# Antibody Fv replacements against a Bacteroidota pentapeptide repeat-containing protein

Target sequence: MFSFKFDNCIMDYCTFYGTKLDKTHFIKCSLKEVDFSEANLSSSFFTESDLTGALFSNTNLQKTNFRTATNFAIDPEFNKMKEAKFNSFQLEGLLYKYGLDVE

Starting Fv, numbered sequentially along each chain: VH: QVQLVQSGGEVKKPGASVKVSCKASGYTFTDYLMSWVRQAPGQGLEWMGWINPKNGRTNYEQKFQGRVTMTTDTSTGTAYMELRSLTSDDTAVYYCARLEPIEIIPIVMFVFDVWGQGTTVTVSS VL: DIQLTQSPDSLAVSLGERATINCKSSQSLFIAVANANSLAWYQQKPGQPPKLLIYWASTRASGVPDRFSGSGSGTDFTLTISSLQAEDVAVYYCQQDLGRRITFGGGTKVDIK

Folding the sequences together gives this model.
């Protein structure tokens, strides 16, 4: 029904805990250390946005677009990720919990 | 009426552990985060962490990481906080407190809206 | 790590007079997209748990008398009791929650002069 668009916003350290963010566009945003736990981000976009330290826990990420997002770390086992969109060269952010030594 | 009722006071020796309980009533236990806050004698409030009863996930303050374990029993609506390797610096009143998310859509601020009565833990040799 | 520094440590105010309590944050608490500051105030009477007074820096919680008001933005915040009553004798704490970390100020004790 209602969708948000954040363009060139600095939202570092905010919490979106448990909020409805479906079809939301984050464009060129700084989202460092943001808490998205329990949020609905289905069909949302993190376009050219920095997700350093952002927390995704029990988050609905179905169809969420991360293709131009940077620095994300997401555990697929604790989030709904069906059809989530990624750049194939950035998939390391889905494996962070294993502590891999990647070069 | 929303209530948090805590277990009774305890006296412990250094090196021991303590486990404080917090029985919730009057609301849906799994809808809110439960937090623990302590207050040493004559001192201010110190946040220890929170637990999500829905899924058991925790967020501990760095000072307590490795010494604290927070758990819940959803069938009884009870939260627990266990603090290990006690020293005299851990002498305090320990509160459970419910976290209320206060929204300015879509941003949230957490506040402590309901508090238990407190549990005095004394650590002495 | 965001530190909250309260001043003064203690305050004595005559009945019916204004009490002013300050809270300073080591980092800004202003959230531009919300046009609001992530700061709360609590009252703790002797032998009791804390009670929420103010959230989002300036909004009174339900049941809190009009004499309590919060103001400030960014790093500097004030709790004002416009006309001190006997039942207002307590310690007052500020609190913030940015970065998934909750911290309290050190407290300000308010007594009757």
């Amino acid at each position: 029904m209602f969708s948000f668009k954040f363009d060139n916003c600095i939202m570092d350290y905010c919490t979106f805990y448990g909020t409805k963010l479906d079809k939301t566009h984050f464009i060129k945003c700084s989202l460092k250390e943001v808490d998205f736990s329990e949020a609905n981000l289905s069909s949302s976009f993190f376009t050219e946005s920095d997700l350093t330290g952002a927390l995704f826990s029990n988050t609905n990420l179905q169809k969420t677009n991360f293709r131009t997002a940077t620095n994300f770390a997401i555990d697929p086992e604790f989030n709904k990720m069906k059809e989530a969109k990624f750049n194939s060269f950035q998939l390391e952010g889905l494996l962070y919990k294993y502590g891999l030594d990647v070069e | 009426q929303v209530q948090l009722v805590q277990s009774g006071g305890e006296v412990k020796k250094p090196g021991a552990s303590v486990k404080v309980s917090c029985k919730a009533s009057g609301y849906t236990f799994t809808d809110y985060l439960m937090s623990w806050v302590r207050q040493a004698p004559g001192q201010g409030l110190e946040w220890m962490g929170w637990i999500n009863p829905k899924n058991g996930r925790t967020n501990y303050e760095q000072k307590f990481q490795g010494r604290v374990t927070m758990t819940t029993d959803t069938s009884t609506g009870t939260a627990y906080m266990e603090l290990r390797s006690l020293t005299s610096d851990d002498t305090a009143v320990y509160y459970c407190a419910r976290l209320e998310p206060i929204e300015i859509i879509p941003i949230v601020m957490f506040v402590f809206d309901v508090w238990g009565q407190g549990t005095t833990v004394t650590v002495s040799s | 790590d965001i530190q909250l520094t309260q001043s003064p440590d203690s305050l004595a105010v005559s009945l019916g007079e204004r009490a002013t309590i300050n809270c300073k944050s080591s980092q800004s608490l202003f959230i531009a997209v919300a046009n609001a500051n992530s700061l709360a105030w609590y009252q703790q009477k002797p032998g009791q748990p804390p009670k929420l007074l103010i959230y989002w820096a300036s909004t009174r919680a339900s049941g809190v008398p009009d004499r309590f008001s919060g103001s400030g933005s960014g790093t500097d915040f004030t709790l004002t009791i416009s006309s001190l009553q006997a039942e207002d004798v307590a310690v007052y704490y500020c609190q913030q929650d940015l970065g998934r970390r909750i911290t309290f100020g050190g407290g300000t004790k308010v007594d009757i002069k």

Every structure and binding outcome described here is a computational prediction, not a measurement.

## The VH CDR-H3 loop

The first mutant changes VH phenylalanine 110 to leucine and ranks worse than the starting design, which remains the parent. VH Phe110 lies against target Tyr17, whereas leucine meets target Thr15 instead. VH Pro106 also loses touch with target Phe4 and Leu21. An aromatic ring probably reaches and covers the tyrosine better than a shorter, branched side chain.

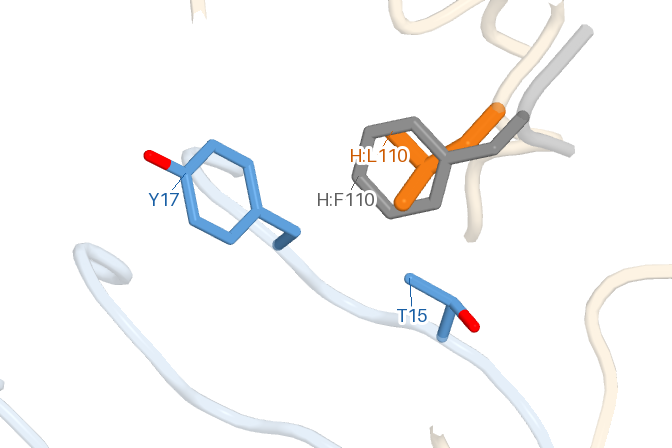
VH phenylalanine 110 to leucine beside target Thr15 and Tyr17, with the old side chain in gray, the new one in orange and target residues in blue. The close-ups each come from a single predicted structure, whose polar contacts are dashed; the text goes by what most predictions agree on, which may be fewer bonds.

Changing VH proline 106 to leucine raises predicted affinity, and this mutant becomes the parent. Leucine keeps proline's contacts with the hydrophobic target residues Phe4, Phe16 and Leu21, while the contact with target Phe6 passes to VH Ile105. A few VL contacts disappear, so the gain is not obvious from contacts alone. Removing proline's ring may let the loop settle more comfortably.

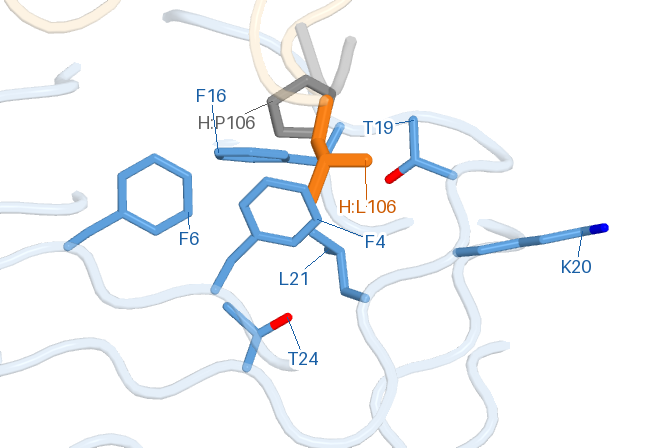
VH proline 106 to leucine, with target Phe4, Phe6, Phe16 and Leu21.

At the same site, VH leucine 106 to alanine is predicted to be helpful and is carried forward. Despite its size, alanine still touches target Phe4, Phe16 and Leu21, and its backbone gains a hydrogen bond to target Thr19. A small side chain plausibly lets the main chain approach closely enough to form this bond.

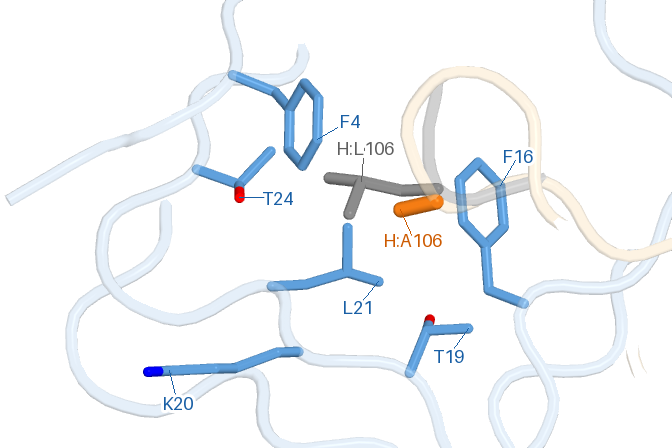
VH leucine 106 to alanine, with target Phe4, Phe16, Thr19 and Leu21.

## CDR-H2, CDR-H3 and the VL loops

A mutant combining VH asparagine 52 to aspartate, VL aspartate 97 to serine and VL glycine 99 to aspartate underperforms the parent in silico. VH Asp52 retains the hydrogen bond to target Tyr17 but puts a negative charge near target Glu38. VL Asp99 loses glycine's backbone hydrogen bond with target Tyr13, and VL Ser97 gives up a marginal contact with target Thr15. Repulsion and the lost bond are both plausible causes, although the replacements cannot be separated.

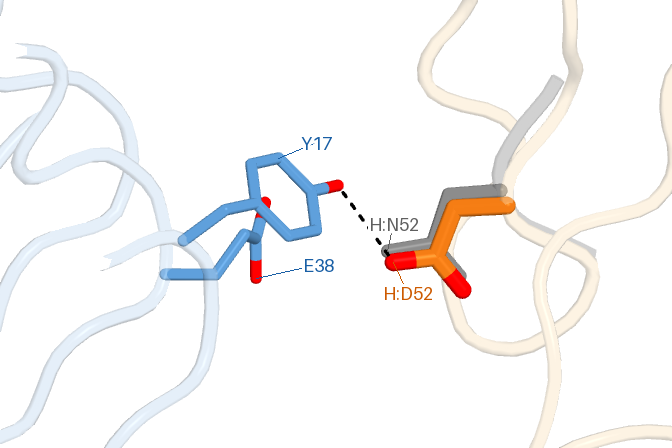
VH asparagine 52 to aspartate, with target Tyr17 and Glu38.

With VH alanine 106 to tryptophan, VH valine 108 to asparagine and VL glycine 99 to tyrosine, predicted affinity falls sharply. VH Trp106 touches the same hydrophobic patch as alanine but lacks the bond to target Thr19, and VH Glu103 leaves that threonine too. VH Asn108 keeps its backbone bond with target Thr15 but trades side-chain packing there for a hydrogen bond to the target Tyr17 backbone. VL Tyr99 keeps its backbone bond and adds packing with target Tyr13. Bulk at VH 106 may displace the loop, though no replacement is tested alone here.

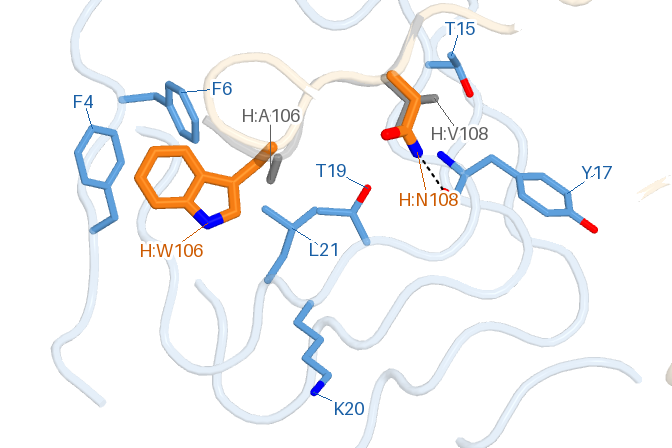
VH alanine 106 to tryptophan and VH valine 108 to asparagine, with target Phe4, Thr15, Tyr17, Thr19 and Leu21.

VL serine 38 to tyrosine, in CDR-L1, is predicted to be neutral, and the parent is kept. Serine has no consistent target contact, while tyrosine rests against target Cys14 and hydrogen-bonds to the target Thr15 backbone. The contacts do not explain why these additions bring no benefit.

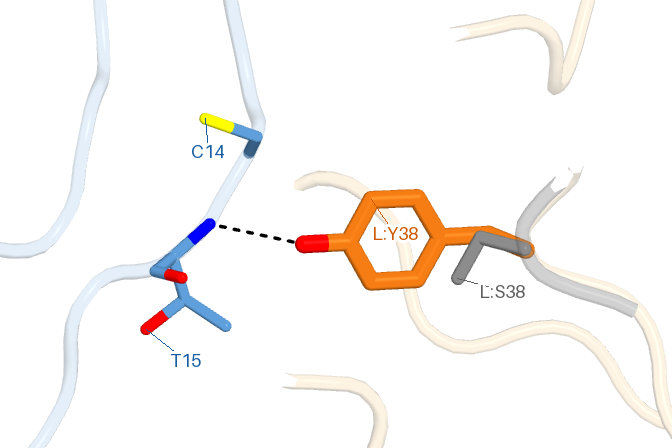
VL serine 38 to tyrosine, with target Cys14 and Thr15.

Together, VH arginine 57 to threonine, VH isoleucine 105 to leucine and VH phenylalanine 110 to tryptophan rank better, and all three enter the parent. VH 57 only grazes the target before and after. VH Leu105 preserves packing against target Phe4 and Phe6, while VH Trp110 stays on target Tyr17, which VH Trp50 now also touches. Fuller aromatic coverage of that tyrosine could contribute, but this mutant cannot assign the credit.

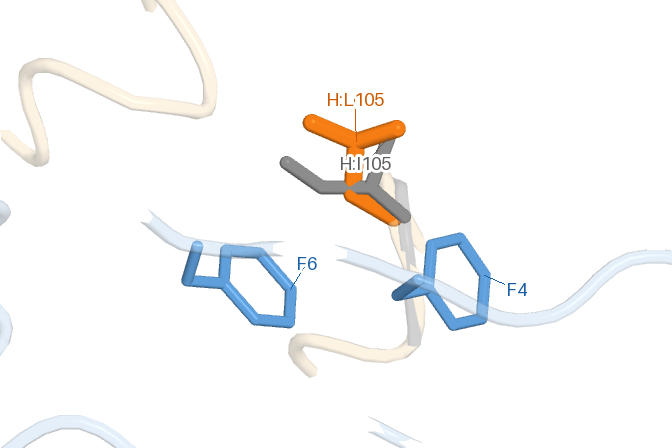
VH isoleucine 105 to leucine, with target Phe4 and Phe6.

## VL position 100 and accompanying sites

On its own, VL arginine 100 to glycine is predicted to be very harmful. This CDR-L3 arginine forms a salt bridge with target Asp35 and lies along that residue and target Leu55. Glycine merely brushes target Thr15 and Asp35. The loss suggests that the positive charge, the long side chain or both matter here.

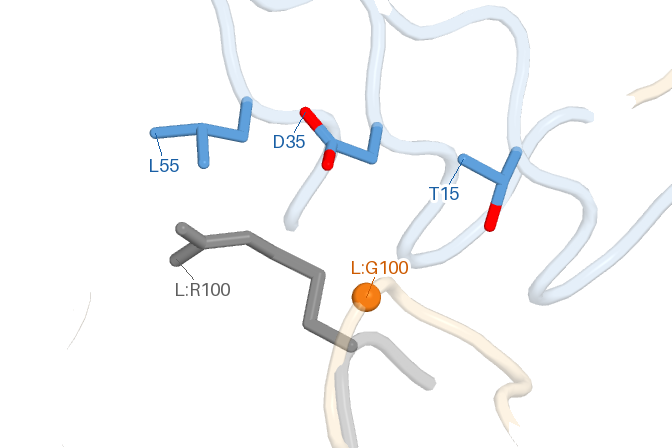
VL arginine 100 to glycine, with target Thr15, Asp35 and Leu55.

The combination of VH asparagine 52 to tyrosine, VH alanine 106 to isoleucine and VL arginine 100 to tyrosine ranks far worse. The parent uses these positions to bond with target Tyr17, Thr19 and Asp35, respectively. The mutant cannot be placed on the target with confidence, so its contacts and the role of each replacement remain unknown.

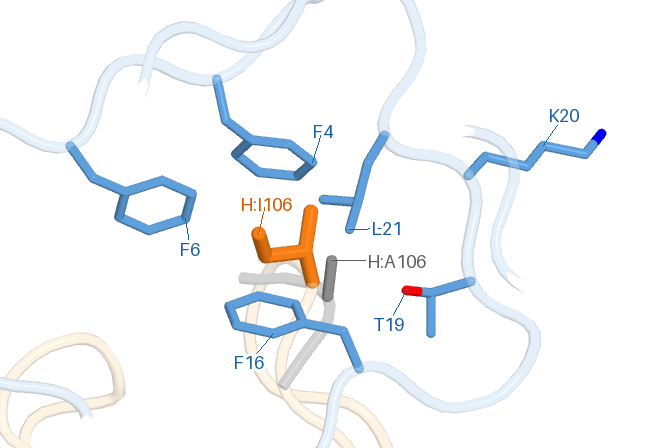
VH alanine 106 to isoleucine, with the mutant laid onto the parent's pose near target Phe4, Phe16, Thr19 and Leu21.

When VH leucine 33 to arginine, VL leucine 98 to phenylalanine and VL arginine 100 to lysine are combined, predicted affinity drops steeply. VH Arg33 still lies against target Tyr17 and adds a hydrogen bond, while VL Phe98 extends its packing from target Tyr13 to Cys14. VL Lys100 stays against target Asp35 and Leu55, but its salt bridge goes to target Glu33. VH Trp50 loses target Tyr17, and VH Leu105 loses target Phe6. The new contacts apparently fail to offset these shifts, with the responsible replacement unresolved.

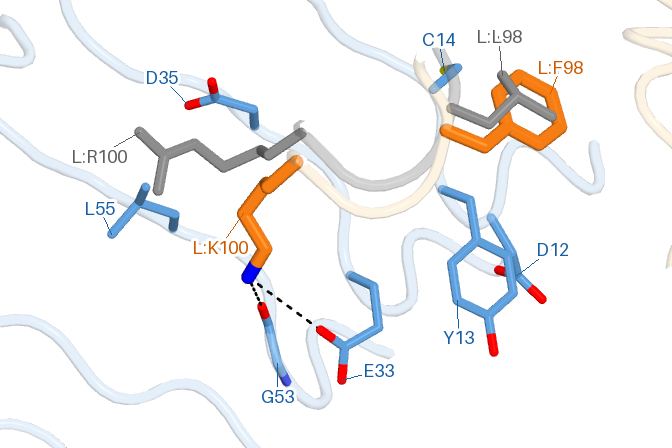
VL arginine 100 to lysine and VL leucine 98 to phenylalanine, with target Tyr13, Cys14, Glu33, Asp35 and Leu55.

## CDR-L1 and the VH contact loops

The mutant with VL valine 33 to tyrosine underperforms the parent in silico by a wide margin. Valine sits against target Phe6, Cys9 and Met11. Tyrosine loses the methionine, and VH Leu105 again parts from target Phe6. The larger ring probably fits this hydrophobic site poorly and disturbs the neighboring VH loop.

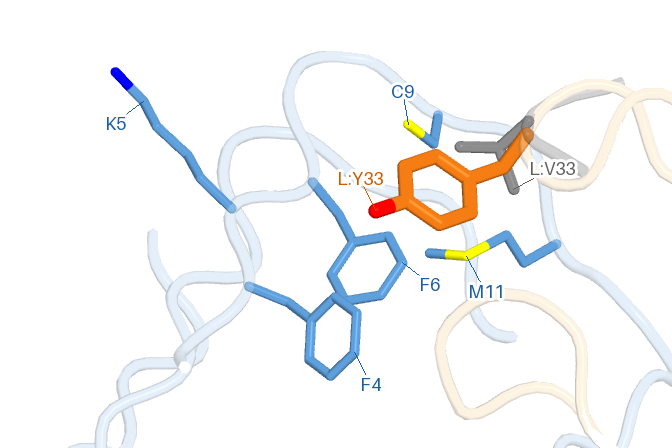
VL valine 33 to tyrosine, with target Phe6, Cys9 and Met11.

Introducing VH asparagine 55 to arginine, VH alanine 106 to leucine and VL glycine 99 to serine gives a much worse ranking. VH Arg55 turns a hydrogen bond with target Glu38 into a salt bridge, and VL Ser99 keeps the backbone bond with target Tyr13. VH Leu106 and Glu103 both lose target Thr19, and VH Trp50 loses target Tyr17. The result agrees with the earlier preference for alanine over leucine, although the other replacements may contribute.

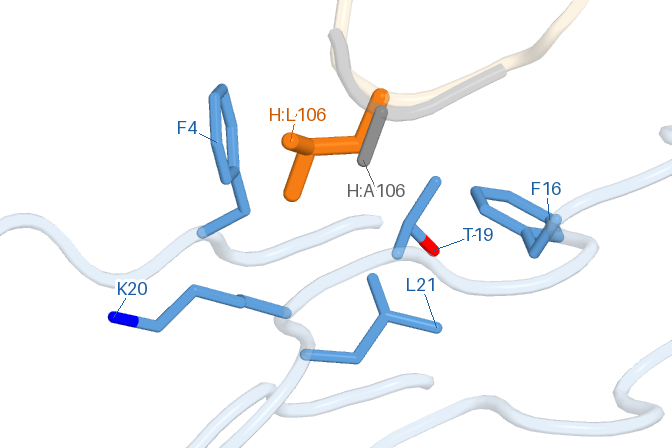
VH alanine 106 to leucine, with target Phe4, Phe16, Thr19 and Leu21.

As a group, VH leucine 33 to methionine, VH asparagine 52 to threonine and VH valine 108 to isoleucine are predicted to be harmful. VH Met33 maintains packing with target Tyr17, but VH Thr52 no longer hydrogen-bonds to it. VH Ile108 keeps its hold on target Thr15 and also reaches Thr19. VH Trp50 and Leu105 lose target Tyr17 and Phe6, respectively. Looser engagement of the tyrosine is one possible explanation.

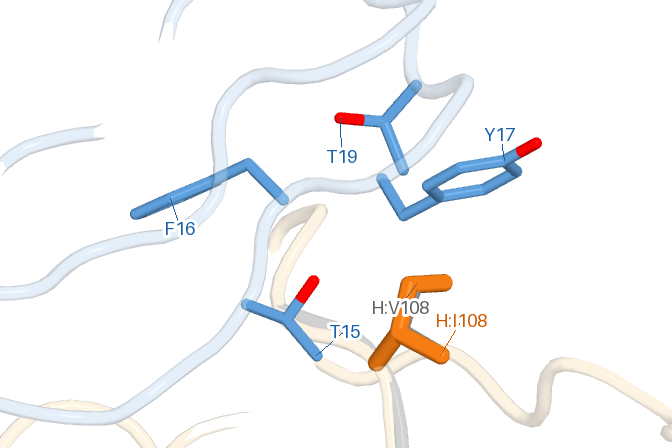
VH valine 108 to isoleucine, with target Thr15, Phe16, Tyr17 and Thr19.

Reverting VH leucine 105 to isoleucine leaves predicted affinity essentially unchanged, and leucine stays. Both isomers lie against target Phe4 and Phe6. The earlier three-replacement gain therefore probably comes from VH Thr57, VH Trp110 or both.

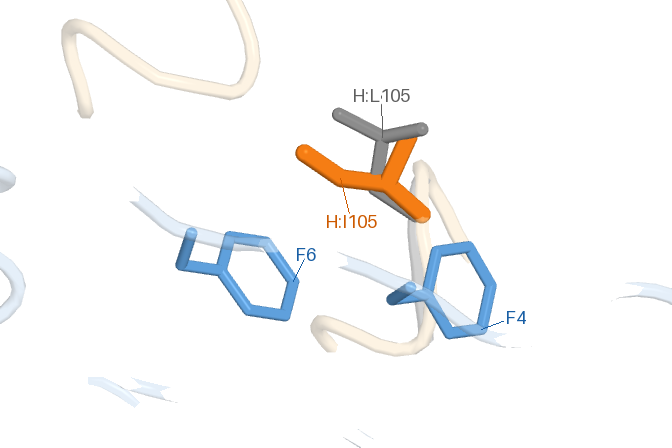
VH leucine 105 to isoleucine, with target Phe4 and Phe6.

## The resulting interface

The best design carries VH Thr57, Leu105, Ala106 and Trp110, with VL unchanged. It ranks far better than the starting Fv, and its interface is predicted with confidence.

Final Fv: VH: QVQLVQSGGEVKKPGASVKVSCKASGYTFTDYLMSWVRQAPGQGLEWMGWINPKNGTTNYEQKFQGRVTMTTDTSTGTAYMELRSLTSDDTAVYYCARLEPIEILAIVMWVFDVWGQGTTVTVSS VL: DIQLTQSPDSLAVSLGERATINCKSSQSLFIAVANANSLAWYQQKPGQPPKLLIYWASTRASGVPDRFSGSGSGTDFTLTISSLQAEDVAVYYCQQDLGRRITFGGGTKVDIK

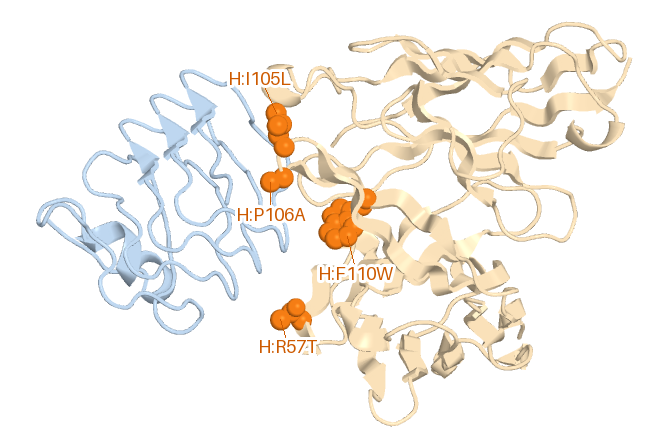
The whole final complex, with the target in pale blue, the Fv in pale orange and side chains that differ from the start as orange spheres.

Across the target's hydrophobic patch, the predictions favor compact nonpolar side chains: alanine at VH 106, leucine or isoleucine at VH 105, and valine at VL 33. VH Ile107 covers target Cys14 and Phe16, though it is never varied. Backbone hydrogen bonds link VH Ala106, VH Val108 and VL Gly99 to target Thr19, Thr15 and Tyr13.

Around target Tyr17, the predictions favor an aromatic residue at VH 110, supported by VH Leu33, Trp50 and Asn52. The target's acidic residues are met by VH Asn55 at Glu38 and VL Arg100 at Asp35.

Single replacements argue against leucine at VH 110, tyrosine at VL 33 and glycine at VL 100. Combined mutants, less conclusively, warn against large side chains at VH 106 and negative charge near target Glu38. Extra contacts alone do not reliably raise predicted affinity.